The target is 7,8-dihydroneopterin aldolase from the Bacteroidota/Chlorobiota group.

Target sequence: MKRQSSLARISVANAEYFAFHGVREEERSLGGRYQVDVDVWFDPVKVSVSDDLSDTVNYEDLLFIVNEYMNGESCELIETLASDIASGILDRMPIVRHVTIRVRKLSVPIQQVLDHVETEITLVREA

Starting minibinder sequence: NELRKKLEEEAELERDEDGNPKGLILNATLELEDEDGDKYTLQIRIVRAVSSEEQAEEVIENALEIAERIAR

This is the structural model for those sequences.
Amino acid sequence: MKRQSSLARISVANAEYFAFHGVREEERSLGGRYQVDVDVWFDPVKVSVSDDLSDTVNYEDLLFIVNEYMNGESCELIETLASDIASGILDRMPIVRHVTIRVRKLSVPIQQVLDHVETEITLVREA
Amino acid sequence: NELRKKLEEEAELERDEDGNPKGLILNATLELEDEDGDKYTLQIRIVRAVSSEEQAEEVIENALEIAERIAR
């Protein structure tokens, strides 16, 4: 018997940032281009029977959280950044059951740098 | 430990035609519990270019640190 067949998903794809993360001091001082994807899943039945807006999920709240991490304290590794975003979403949005974060670190604007890295973190709240 | 062993087992080191390391794919699912007793499933997918076995080990070590931070 399936007990979670009706989870709803909100997805934000390819949010772009210029931010100051990286292991190398040059990356932290000069900055770089990043892209972030966010997928969250939640139980829509809880939302539909409640008129409390705090029990809902919208993409503006998701982006606010992502923006805080991306524009906040510098991280050395995008894996840490992705995991911190995922944990932050779960902590601040109790209705969210699953979150997937993908962070891509792109070349600097001159496009001669080939360091292109993607990390995907999925964090699931277990009942 | 158990988390490190799991991550090492899930890591796939890619090599070029000459046998030299060129990439690491880590595709792991970990069951975690934090200090409050809340339980989580963590899924990590890292695809990273590496040029040595030592760089591959650094990727695994970073993934372990991520898991430990969530379990804290």

Every structure and outcome here is a computed prediction, and none has been verified by measurement.

## Trial 1

Is binding lost when the binder takes p.Asn27Asp, p.Leu42Ile, p.Ile46Trp and p.Ile66Leu? Yes, predicted binding declines steeply. Binder Leu42 originally touches target Leu123, both isoleucines meet target Glu79, and Asn27 has no steady partner. The variant cannot be placed reliably, so the starting design remains the running best.

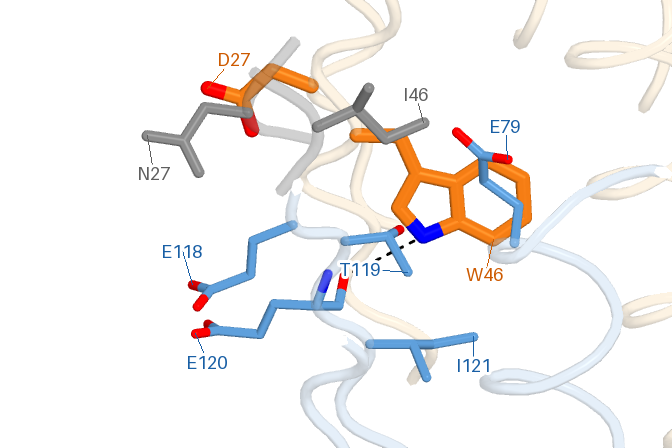
Edits p.Ile46Trp and p.Asn27Asp, with old side chains gray, new ones orange, and target residues including Glu79 and Thr119 blue. In every panel, a dashed line is a polar contact in that particular model; the text goes by what most predictions agree on, which may be fewer bonds.

## Trial 2

Would p.Ile44Trp tighten or loosen the grip on the target? Loosen it, the prediction says. Ile44, on the binder's third strand, rests against target Ile121. With tryptophan no dependable complex emerges, perhaps because the double ring needs too much room.

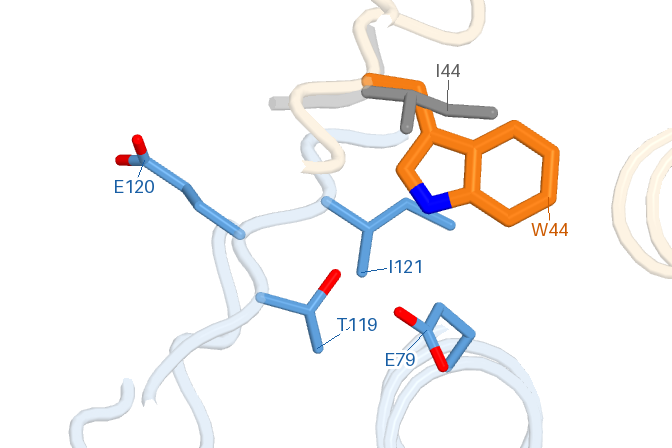
Edit p.Ile44Trp, with target Glu79 and Ile121.

## Trial 3

Would you agree that the p.Arg69Asn variant binds better than the running best? You should disagree; it is predicted to be about equal. The binder's second helix loses its salt bridge to target Asp84, while its Ile66 gains contact with target Ser83. That bridge appears dispensable, but the edit is not kept.

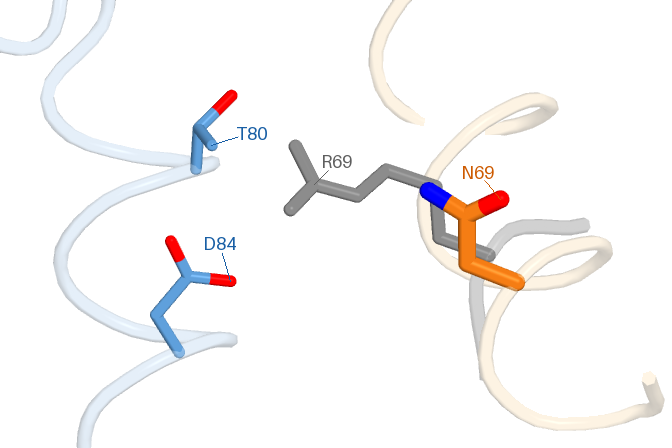
Edit p.Arg69Asn, with target Thr80 and Asp84.

## Trial 4

How should a variant with p.Lys39Leu, p.Tyr40Gln, p.Arg45Pro and p.Ile66Met rank against the running best? Far below it in predicted binding, with no credible placement. Binder Arg45 normally shares a backbone hydrogen bond with target Glu120. Proline lacks an amide hydrogen and could disrupt that strand pairing, although the other edits may contribute.

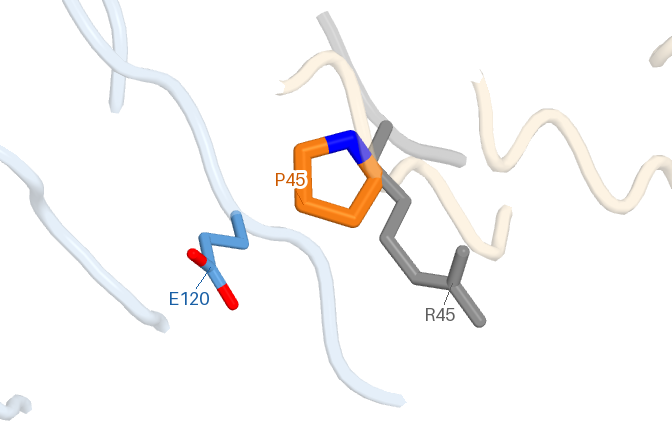
Edit p.Arg45Pro, with target Glu120.

## Trial 5

Suppose p.Gln43Glu were present. Would the binder be poorer? No, it is modelled as about equally good, and Gln43 stays. Either binder residue lies against target Thr122 and bonds to its backbone, so similar shape seems to matter more than charge.

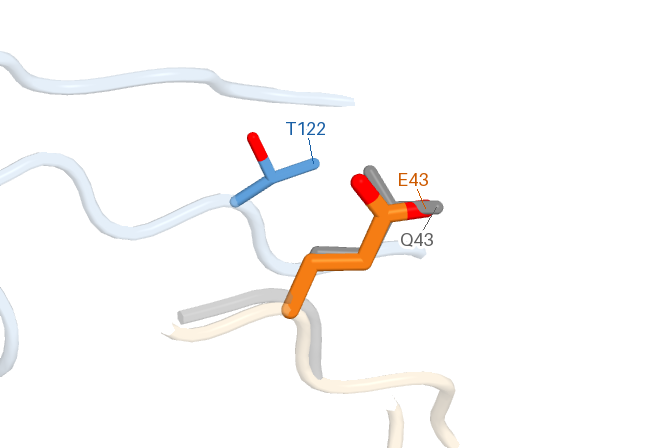
Edit p.Gln43Glu, with target Thr122.

## Trial 6

What should p.Lys39Gln do to binding? Essentially no effect is expected. Glutamine keeps the contact and backbone bond with target Glu126, suggesting that lysine's charge is unnecessary. Binder Tyr40 and Ile66 newly reach target Arg125 and Ser83, respectively, but the edit is not adopted.

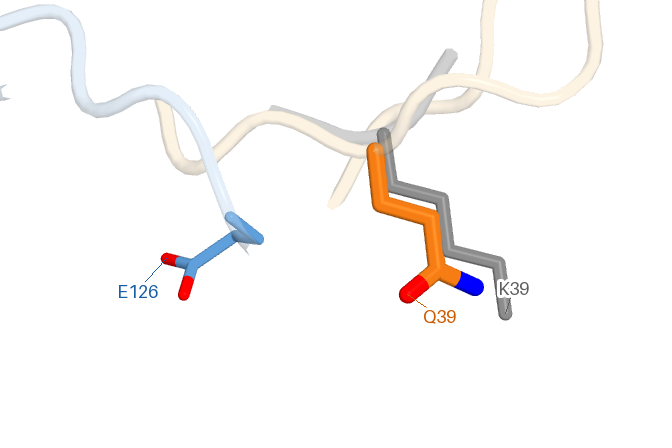
Edit p.Lys39Gln, with target Glu126.

## Trial 7

Is binding lost with p.Leu42Ile alone? Yes, it is predicted to fall sharply. Binder Leu42 sits against target Leu123, whereas its isomer yields no trustworthy complex. Branching next to the backbone may spoil the fit, and this edit could be enough to explain the first trial.

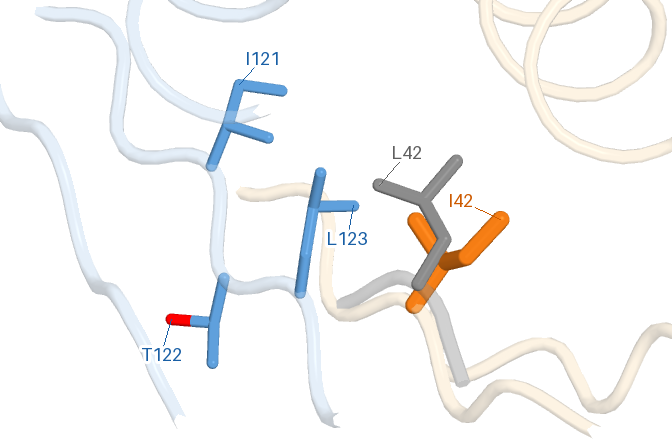
Edit p.Leu42Ile, with target Ile121, Thr122 and Leu123.

## Trial 8

Would p.Tyr40Trp tighten or loosen the grip? Tighten it, as modelled, and this becomes the running best. Binder Tyr40 touches target Leu90 and Leu123; tryptophan keeps both and extends to Val124 and Arg125. Its broader ring plausibly covers this patch more fully. Among other gains, binder Asn62 forms a hydrogen bond to target Thr80.

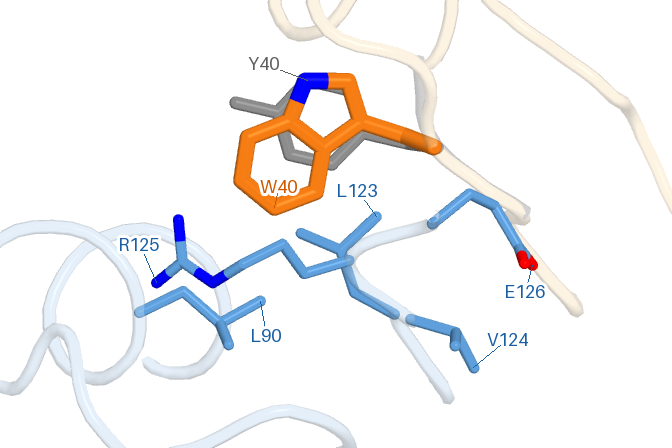
Edit p.Tyr40Trp, with target Leu90 and Leu123 through Glu126.

## Trial 9

Someone claims that p.Ile66Thr improves on the running best. Agree or disagree? Disagree; predicted binding is far worse. Binder Ile66 leans on Glu79 and Ser83 in a target helix. Threonine hydrogen-bonds to Ser83, as binder Arg69 now does, but leaves Glu79. New polar bonds apparently cannot replace the lost nonpolar bulk.

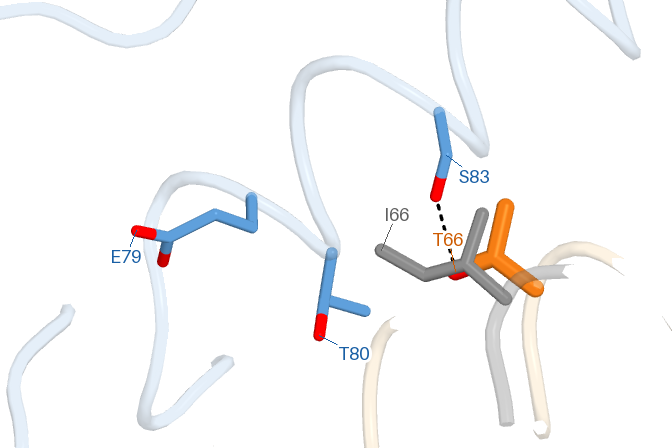
Edit p.Ile66Thr, with target Glu79, Thr80 and Ser83.

## Trial 10

Where does the p.Trp40Ala variant rank against the running best? Far below it in computed binding, with no reliable arrangement on the target. Alanine's methyl group presumably cannot span the surface from target Leu90 to Arg125 that the ring covers.

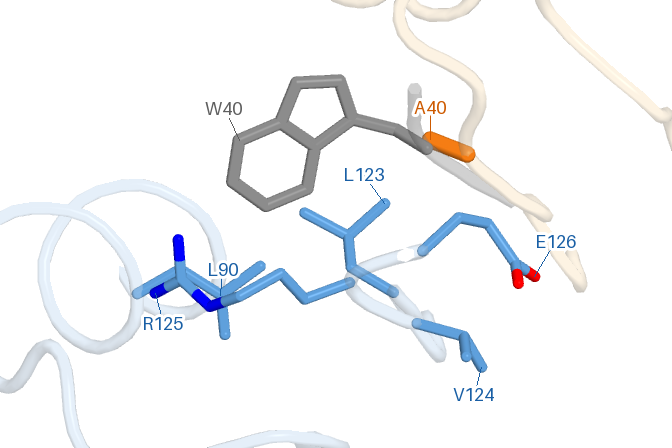
Edit p.Trp40Ala, with target Leu90, Leu123 and Arg125.

## Trial 11

Suppose the binder carried p.Ile46Leu. Would it bind more poorly? No, far better by prediction, and the edit joins Trp40 in the running best. Both side chains reach from the third strand to target Glu79, and binder Lys39 even loses its packing against target Glu126. The contacts do not explain this gain.

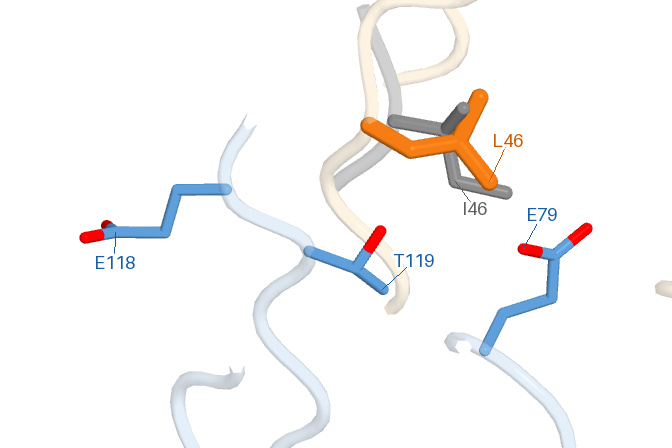
Edit p.Ile46Leu, with target Glu79, Glu118 and Thr119.

## Trial 12

Briefly, what do you expect from p.Trp40Tyr, p.Ile44Gly, p.Arg45Tyr and p.Ile66Leu together? Binding is expected to diminish greatly, and no convincing complex forms. The edits shrink the favored ring, remove the side chain facing target Ile121, and take away the charge that now bridges to target Glu120. Their shares of the damage cannot be separated.

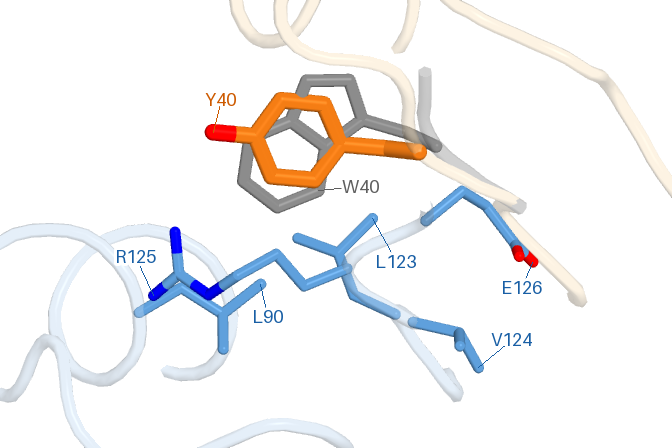
Edit p.Trp40Tyr, with target Leu90, Leu123 and Arg125.

## Trial 13

Is binding lost with p.Gln43His? Yes, modelled binding declines. Histidine keeps the backbone bond to target Thr122 but no longer nestles against it. Glutamine and glutamate both do, so their flexible chains may fit better than a rigid ring.

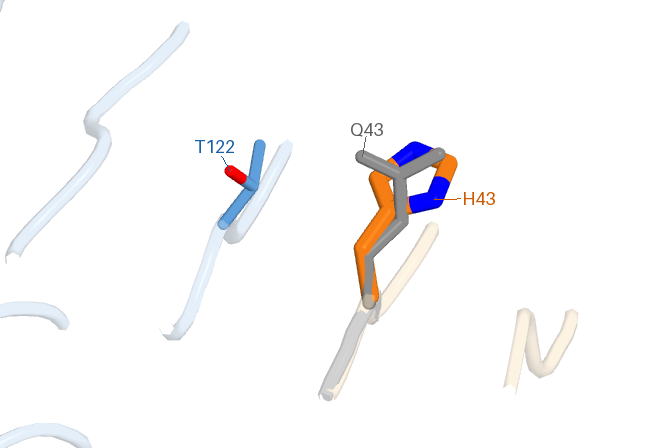
Edit p.Gln43His, with target Thr122.

## Trial 14

Would p.Lys39Asn, p.Arg45Glu, p.Ile66Ala and p.Ile70Leu tighten or loosen the grip? They are predicted to loosen it greatly, leaving the binder's position uncertain. Glutamate may repel target Glu120, which arginine attracts, and alanine offers target Glu79 and Ser83 less surface. Neither explanation is tested alone.

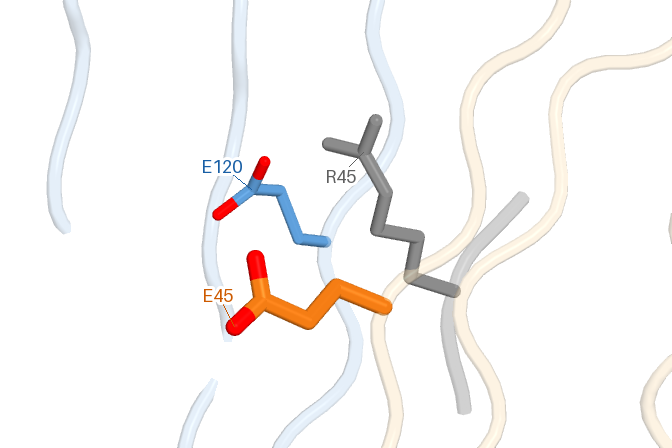
Edit p.Arg45Glu, with target Glu120.

## Trial 15

Do you agree that p.Lys39Tyr, p.Gln43Thr, p.Leu46Tyr and p.Ile70Arg make a better binder? The prediction disagrees; it is far worse. Binder Arg70 adds a hydrogen bond to target Ser87 and a salt bridge to Asp91, and binder Tyr46 reaches target Thr119. Yet packing against target Thr122 and Val124 disappears, so added contacts need not mean improvement.

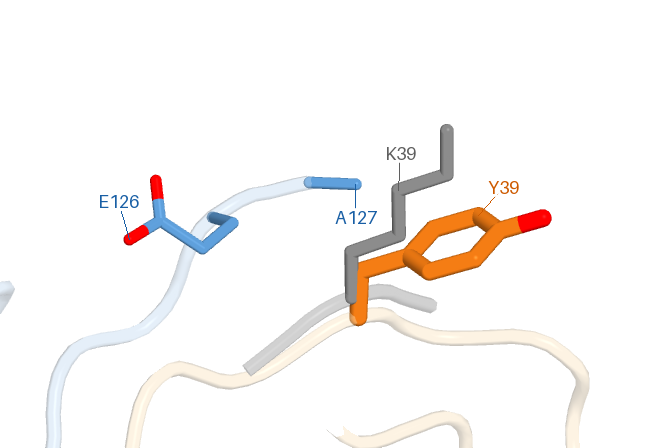
Edit p.Lys39Tyr, with target Glu126 and Ala127.

## Trial 16

With binder Leu46 now in place, how should p.Trp40Ala rank? Again far below the running best in predicted binding, without a dependable placement. Leucine apparently cannot make up for losing the ring against target Leu90 and Leu123.

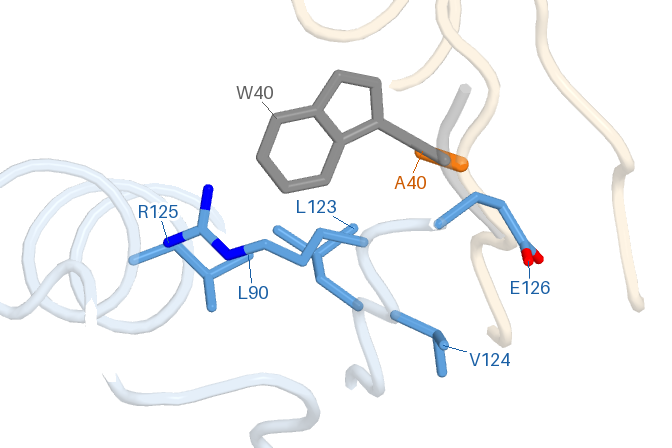
Edit p.Trp40Ala, with target Leu90 and Leu123 through Glu126.

## Trial 17

Suppose p.Glu31Pro, p.Ala49Pro, p.Ser51Lys and p.Arg72Ser were present. Would the binder be poorer? No, it is predicted to be better, and all four enter the running best. Binder Ala49 contacts target Leu114, while proline only grazes Leu114 and Val117. The other positions have no steady target partner before or after, so the contacts leave the gain unexplained.

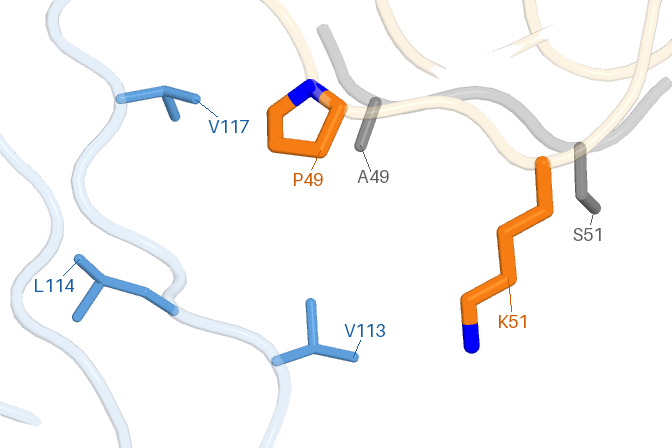
Edits p.Ala49Pro and p.Ser51Lys, with target Val113, Leu114 and Val117.

## Trial 18

A short answer, please: what does p.Leu42Lys do? It is expected to diminish binding greatly. Lysine still meets target Leu123 and adds a hydrogen bond to Ser83, but binder Asn62 loses its bond to target Thr80. Burying a charge is probably costly; given the isoleucine result, this site seems to need both leucine's shape and its nonpolar character.

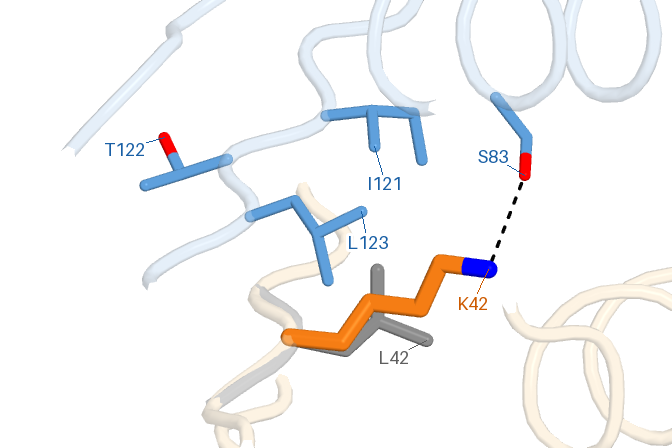
Edit p.Leu42Lys, with target Ser83 and Leu123.

## Trial 19

Is binding lost with p.Trp40Phe, p.Thr41Val, p.Ile44Ala and p.Ile66Leu? Yes, computed binding drops steeply. Phenylalanine loses target Leu123 and Val124, valine gives up the hydrogen bond to target Glu126, alanine scarcely reaches target Ile121, and leucine leaves target Thr80. Binder Arg45 also loses its salt bridge. Any of these could contribute.

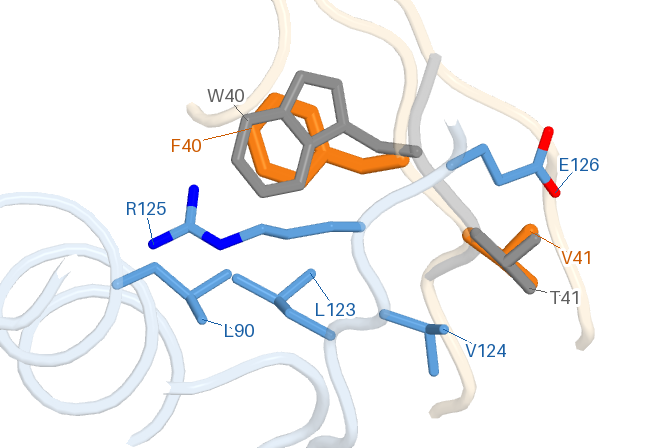
Edits p.Trp40Phe and p.Thr41Val, with target Leu90 and Leu123 through Glu126.

## What the target wants

The overall best carries p.Glu31Pro, p.Tyr40Trp, p.Ile46Leu, p.Ala49Pro, p.Ser51Lys and p.Arg72Ser, and is predicted to bind far better than the start.

Final sequence: NELRKKLEEEAELERDEDGNPKGLILNATLPLEDEDGDKWTLQIRLVRPVKSEEQAEEVIENALEIAERIAS

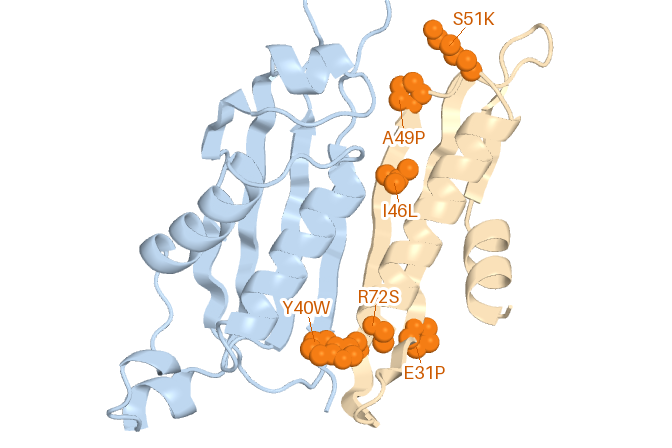
The final complex, with the target pale blue, the binder pale orange, and side chains changed from the start as orange spheres.

The predictions favor a binder strand whose residues 39, 41, 43 and 45 pair with the backbone of target Glu126, Val124, Thr122 and Glu120. Lysine or glutamine serves at binder position 39, and glutamine or glutamate at 43. The alternating binder positions favor closely fitted nonpolar side chains: tryptophan at 40 over target Leu90 and Leu123, leucine at 42 against target Leu123, isoleucine at 44 against target Ile121, and leucine at 46 against target Glu79 and Thr119.

From the binder's helix, Ile66 covers target Glu79, Thr80 and Ser83, and Ile70 meets target Leu123. Binder Arg48 and Asn62 add polar links to target Glu79 and Thr80, though neither is tested, while binder Arg69 seems replaceable.

In the binder, the predictions argue against a small residue at 40, early branching or a positive charge at 42, histidine at 43, a bulky ring at 44 and a small polar residue at 66. They favor preserving close packing over trading it for extra hydrogen bonds.